Editing a nanobody against a SunI-like PH domain protein

The binder covers a surface formed by the target's C-terminal helix, the tail that follows it, and a neighbouring patch of short helix, strand and loops. The target is the sublancin immunity protein SunI-like PH domain-containing protein from Paenibacillus, possibly a single domain of it, and the binder is a nanobody. All structures and binding outcomes here come from computation, not experiment.

Target sequence: MLGITVARKGDQLVIRWQLTKVEIPLEQIVSVIEDATYAGEIKDAIRIGLPQGTTDRIVIRTKDAAYLLFTTNAQSILTNINQYRDEYFKASS

Starting nanobody: QLQLVESGGGLVQAGGSMRLSCAASRNIGYLVMGWHRQAPGKQRELVAKILADRIEYADSVKGRFTISRDNTKNTVYLQMNSLKVEDTAVYYCAAYISKEKKRYWGQGTQVTVSS

Structure prediction before any mutation:
């Protein structure tokens, strides 16, 4: 079973897990942080992945919503998302 | 449509400080916002831009200028410290809207630094 993957499609962040696909405009991302709480204490977050069998939690806050990602590969995912955000910001002028 | 109105410019002595404001007609919290300036006879140049927690400054203003925003007031600020005569220019607020692939500009505010 493959875990959560992330990619950039134009100005969108694309998050995939199994049959789930979420697209988030890069400009709307407010923060991307690793969540230190084990259970994911954010109310009304859109949950992606399975909490059982995963060690890491990533919170993506946007203008309109929060996303909670359950993964074992948070360092790679954070690096990729922040790279996409940096590329978007540098290209905007 | 998005309207941007700059204020706070004027005359200041070299070494002084000044804060510019840019009031937006709608929510700007998710937009790339920036300050540009144009001195007489020169091309308009980027001074600073901000998106969420990301900020970029022109090398000529690093350490002296600070961009910030207050999303509850739909306002972007430029705090200018240790002003130099070469900072004299018309300062323009800008916003980039990705869906429209369009940049919106204010009318500009004059900043004059005297020696």
């Amino acid at each position: 079973m493959l875990g959560i993957t992330v990619a950039r499609k134009g100005d969108q962040l694309v998050i995939r897990w199994q049959l789930t696909k979420v697209e988030i405009p890069l400009e709307q991302i407010v923060s991307v942080i690793e969540d230190a709480t084990y259970a994911g204490e954010i109310k009304d977050a859109i949950r992606i992945g399975l909490p059982q069998g995963t060690t890491d939690r990533i919170v993506i806050r946007t203008k309109d919503a929060a996303y909670l990602l359950f993964t074992t590969n948070a360092q790679s995912i954070l690096t990729n998302i922040n790279q996409y955000r940096d590329e978007y910001f540098k290209a905007s002028s | 449509q998005l309207q941007l109105v700059e204020s706070g410019g004027g005359l200041v002595q070299a070494g002084g400080s000044m804060r510019l404001s840019c009031a937006a007609s709608r929510n700007i919290g998710y937009l790339v916002m920036g300050w540009h300036r144009q001195a007489p006879g020169k091309q308009r140049e980027l001074v600073a831009k901000i998106l969420a927690d990301r900020i970029e400054y022109a090398d000529s203003v690093k350490g002296r200028f600070t961009i910030s925003r207050d999303n509850t007031k739909n306002t972007v600020y430029l705090q200018m410290n240790s002003l130099k005569v070469e900072d004299t220019a018309v300062y323009y607020c800008a916003a980039y809207i990705s869906k429209e692939k369009k940049r919106y500009w204010g009318q500009g505010t004059q900043v004059t630094v005297s020696s």

Numbering runs sequentially along each chain and follows no antibody scheme. Edits are always to the binder, and each variant is made from and compared with the working design, the best so far.

The first variant combines Arg54→Ser in CDR2 with Arg103→Lys in CDR3. On the target helix, Arg54 forms a salt bridge with Asp86, hydrogen-bonds to Asn82, and lies against Phe89 and the like-charged Arg85. Arg103 bonds to the backbone of target Ser93. In the presence of these edits, predicted binding appears diminished. No reliable pose emerges. Serine is probably too short to replace arginine's contacts, though either edit could be responsible.

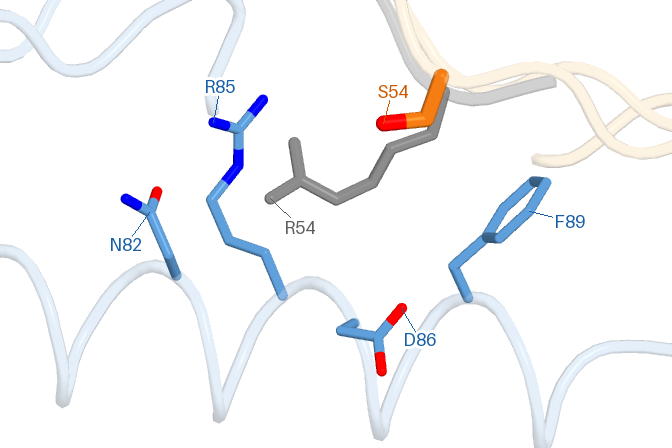
Arg54→Ser beside target Asn82, Arg85, Asp86 and Phe89, with the old side chain gray, the new one orange and target residues blue. The close-ups each come from a single predicted structure, whose polar contacts are dashed; the text counts only contacts that most of the models share.

Tyr30→Trp in CDR1 comes with Lys49→Val in CDR2. Tyr30 rests on target Gln28 and Lys63, while Lys49 hydrogen-bonds to the backbone of target Phe89 and Ser92. Status of the pair: predicted affinity diminished versus the working design. The binder's placement is uncertain. Valine cannot make lysine's side-chain bonds, and tryptophan may be too bulky.

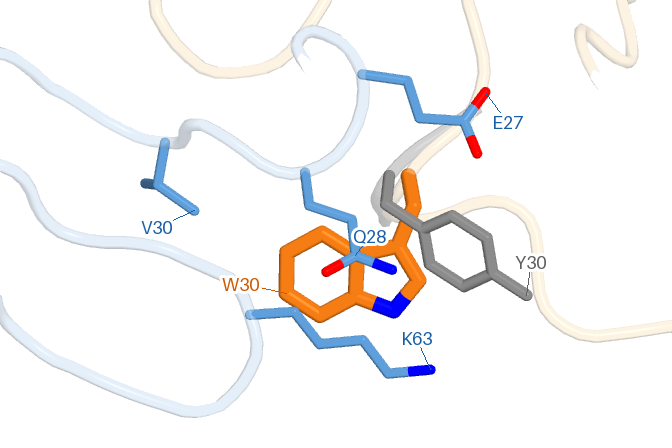
Tyr30→Trp with target Glu27, Gln28, Val30 and Lys63.

Val32→Ile in CDR1 is paired with Tyr96→Phe in CDR3. Both old residues touch target Ser92, and Val32 also meets Phe89. Modelled binding with these edits improves, and both are carried forward. Ile32 contacts target Tyr88 and Ser92, while Phe96 has no consistent partner in this model. The larger aliphatic side chain may fit better against the helix's aromatic rings, but its contribution is not isolated.

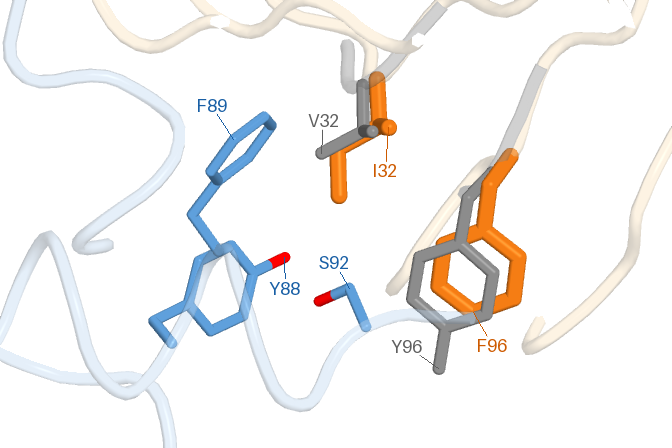
Val32→Ile and Tyr96→Phe with target Tyr88, Phe89 and Ser92.

Ser98→Gly removes a CDR3 side chain where the binder hydrogen-bonds to target Asp11. As for this edit, predicted binding is essentially unaffected, and serine stays. Gly98 bonds through its backbone to target Glu27, so one polar contact may simply offset another.

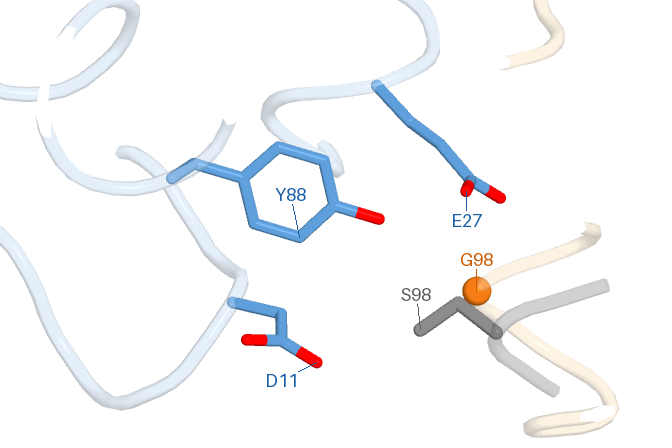
Ser98→Gly with target Asp11, Glu27 and Tyr88.

Tyr30→Phe and Lys49→Ser come next. Tyr30 now lies against target Gln28, Val30 and Lys63, and Lys49 still bonds to the backbone of target Phe89 and Ser92. With both edits present, computed binding appears greatly diminished. No dependable pose is found. Carbonyls at a helix's C-terminal end suit a lysine amine, which plausibly explains why variants with valine and serine both fall short, although each also alters Tyr30.

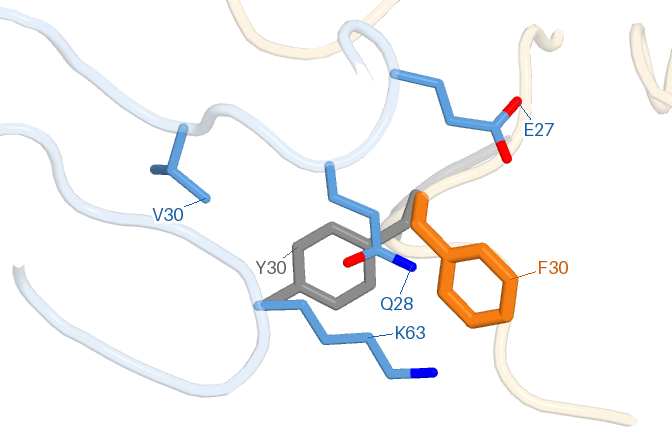
Tyr30→Phe, laid onto the earlier design's pose, with target Glu27, Gln28, Val30 and Lys63.

Leu31→His changes a CDR1 residue with no stable target contact, and Glu56→Leu changes a CDR2 residue lying on target Phe89. Status of these edits: predicted affinity improved over the working design. Both are kept. His31 gains a hydrogen bond to target Glu27, and Leu56 stays on Phe89. Leucine probably suits that ring better than a carboxylate does, though the gain could come from either site.

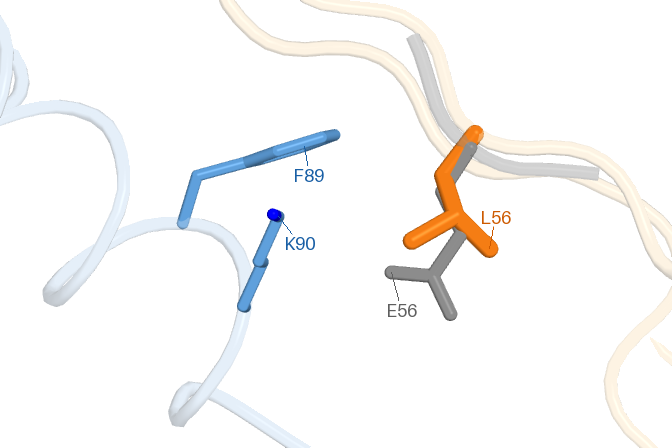
Glu56→Leu with target Phe89 and Lys90.

Arg54→Glu, made alone, reverses the charge of the residue that engages target Asn82 and Asp86 beside Arg85. Predicted binding with glutamate worsens sharply. The model settles on no clear pose. Pairing with target Asp86 apparently matters more than relieving repulsion from Arg85.

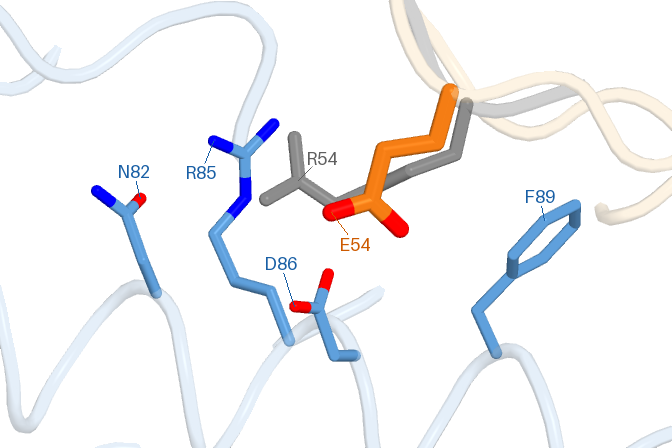
Arg54→Glu with target Asn82, Arg85, Asp86 and Phe89.

Ser98→Gly returns, now alongside the retained His31 and Leu56. Here Ser98 bonds to target Asp11 and also touches Glu27. On this occasion, modelled binding improves, and glycine joins the working design. Its backbone again bonds to target Glu27, while binder Ile32 loses contact with target Tyr88. Glycine may help the loop settle now that His31 also engages Glu27, but the contacts do not clearly explain the different outcome.

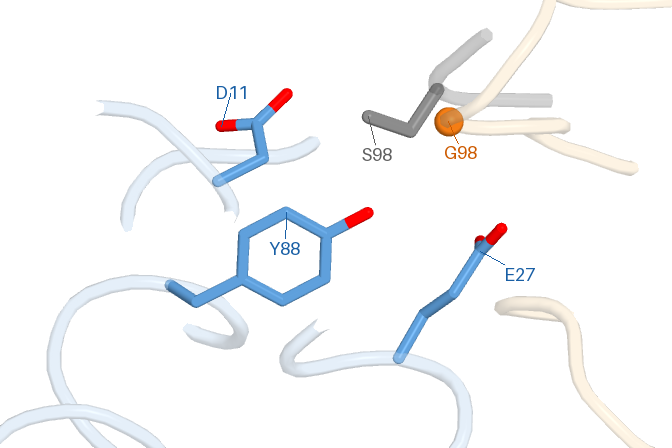
Ser98→Gly near target Asp11, Glu27 and Tyr88.

Asp53→Ser in CDR2 is combined with Phe96→Leu. Asp53 forms a salt bridge with target Arg85, and Phe96 by now rests on target Ser92. In the presence of the pair, predicted binding appears much diminished. The binder cannot be placed with confidence. Losing the charge pair is a likely cause, though losing the ring may also count.

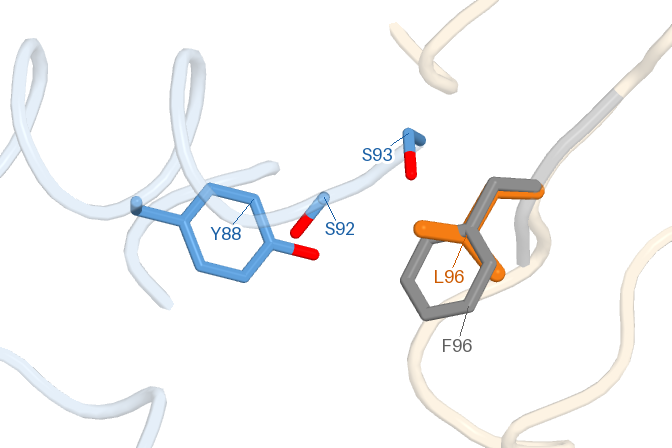
Phe96→Leu, laid onto the earlier design's pose, with target Tyr88, Ser92 and Ser93.

His31→Asn accompanies Leu51→Val in CDR2. His31 bonds to target Glu27, and Leu51 nestles among target Glu27, Tyr88 and Phe89. Status of this variant: computed affinity far below that of the working design. There is no trustworthy pose to inspect. Both replacements are smaller, and valine may fail to span the two aromatic rings.

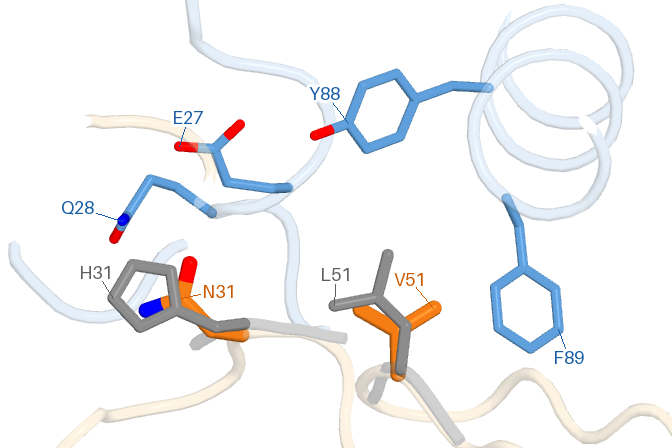
Leu51→Val and His31→Asn with target Glu27, Gln28, Tyr88 and Phe89.

Ile97→Val and Arg103→Gln both fall in CDR3. Ile97 only grazes target Glu27, while Arg103 lies against target Ser93 and bonds to its backbone. Predicted binding with these edits holds, and neither is adopted. Val97 remains peripheral, and Gln103 hydrogen-bonds to Ser93, suggesting that a neutral polar residue can serve there. Elsewhere, binder Arg54 gains a bond to the backbone of target Asn82, and binder His31 loses its bond to Glu27.

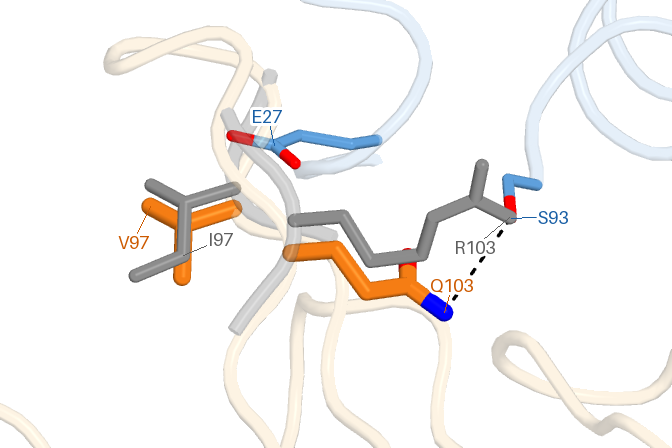
Arg103→Gln and Ile97→Val with target Glu27 and Ser93.

Lys49→Val is now paired with Arg54→Gln. Lys49 bonds to the backbone of target Phe89, Lys90 and Ser92, and Arg54 engages target Asn82 and Asp86. For this pair, modelled binding suffers heavily. Val49 touches target Phe89 and Ser93 without hydrogen bonds. Gln54 touches Phe89 and bonds to the backbone of target Arg85, but the salt bridge is gone. Binder Arg103 shifts from target Ser93 to Ser92, and binder His31 releases Glu27. The neutral replacements seem poor substitutes for two positively charged anchors.

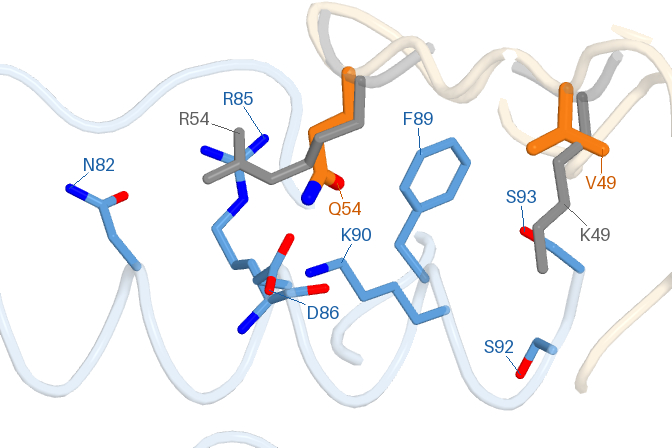
Arg54→Gln and Lys49→Val with target Asn82, Arg85, Asp86, Phe89, Lys90, Ser92 and Ser93.

Leu51→Ser comes with Phe96→Tyr. Leu51 contacts target Glu27, Tyr88 and Phe89, and Phe96 contacts target Ser92. In the presence of these edits, predicted binding appears diminished. Ser51 keeps only Phe89, while Tyr96 still meets Ser92. Binder Ile32 and Ala52 pick up target Tyr88 and Val30, respectively. Reduced hydrophobic packing at position 51 would fit both this result and the valine one, though neither edit is tested alone.

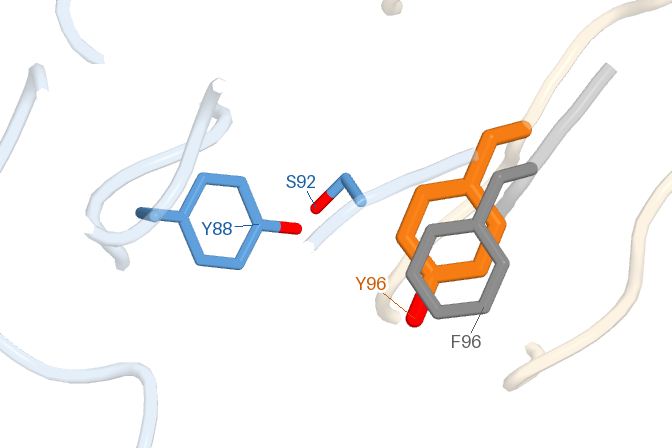
Phe96→Tyr with target Tyr88 and Ser92.

His31→Leu is combined with Lys102→Arg in CDR3. His31 bonds to target Glu27, whereas Lys102 has no lasting contact. Status of the pair: predicted affinity diminished versus the working design. Neither new residue engages the target consistently. Histidine may suit this polar edge better than leucine, but the lost bond is an incomplete explanation, since it also disappears without cost in the Gln103 variant.

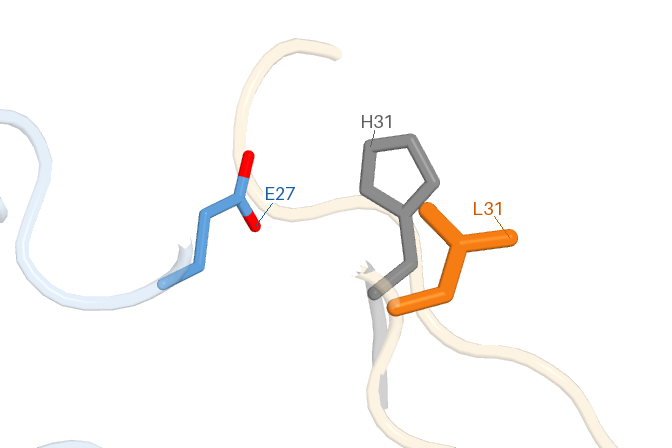
His31→Leu with target Glu27.

Arg54→Tyr and Phe96→His replace the binder's partners for target Asp86 and Ser92, respectively. Computed binding with these edits worsens greatly. Tyr54 lies across target Arg85, Asp86 and Phe89 and bonds to the backbone of Asn82, while His96 keeps the Ser92 contact. Packing apparently cannot replace the salt bridge, a reading consistent with every substitution tried at position 54.

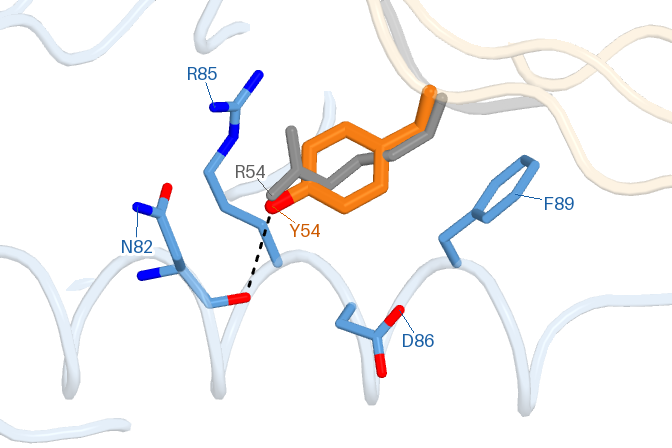
Arg54→Tyr with target Asn82, Arg85, Asp86 and Phe89.

Gly29→Ala in CDR1 is paired with Ile97→Val. Gly29 has no regular target partner, and Ile97 just brushes target Glu27. On the matter of these edits, predicted binding improves, and both are kept. Ala29 and Val97 add no contacts, and binder His31 loses its bond to Glu27. The contacts do not explain the gain, though alanine may stiffen its loop.

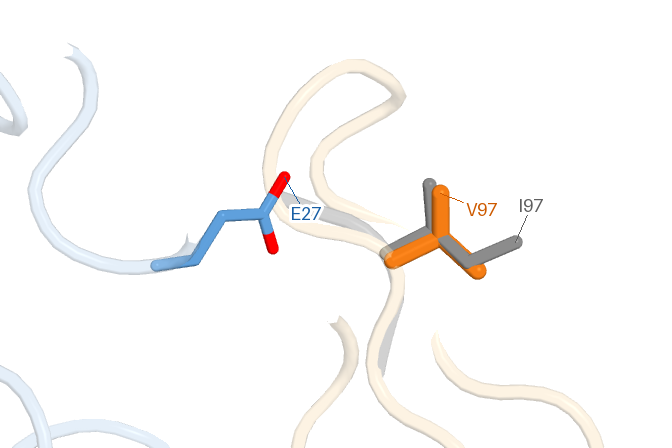
Ile97→Val with target Glu27.

This variant is the best overall, carrying Gly29→Ala, Leu31→His, Val32→Ile, Glu56→Leu, Tyr96→Phe, Ile97→Val and Ser98→Gly. It is predicted to bind far better than the start, with moderate confidence in the modelled interface.

Final nanobody: QLQLVESGGGLVQAGGSMRLSCAASRNIAYHIMGWHRQAPGKQRELVAKILADRILYADSVKGRFTISRDNTKNTVYLQMNSLKVEDTAVYYCAAFVGKEKKRYWGQGTQVTVSS

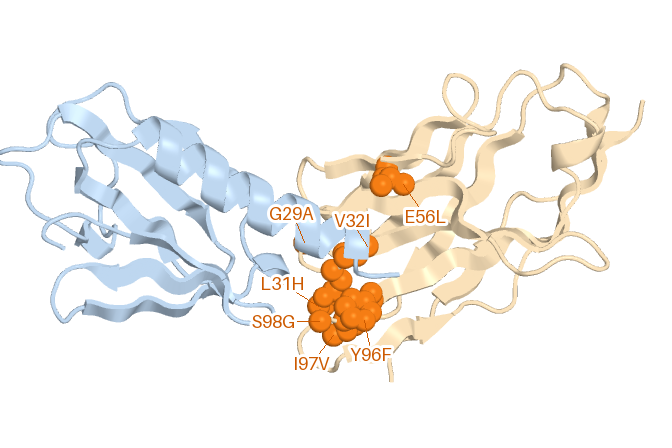
The whole final complex, with the target pale blue, the binder pale orange and side chains that differ from the start as orange spheres.

Against this target, the predictions favor hydrophobic packing on the C-terminal helix, flanked by charged anchors. Binder Ile32 and Leu51 cover target Tyr88 and Phe89, with Leu56 also on Phe89, and sizeable aliphatic side chains appear to suit all three positions. The anchors are binder Arg54 for target Asp86 and Asn82, binder Asp53 for target Arg85, and binder Lys49 for the backbone where the helix ends. Of these, only Arg54 is tested in isolation.

Around that core, the favored design keeps Tyr30 against target Val30 and Lys63, Phe96 against target Ser92, histidine at 31, and a long hydrogen-bonding residue, arginine or glutamine, at 103 for target Ser93. Binder Gly98 and Lys99 offer their backbones to target Glu27, and binder Lys101 pairs with target Asp11, although glycine helps only after His31 and Leu56 are in place. The predictions argue most directly against a negative charge at 54. On the evidence of paired edits, they also disfavor neutralizing the anchors or shrinking Leu51.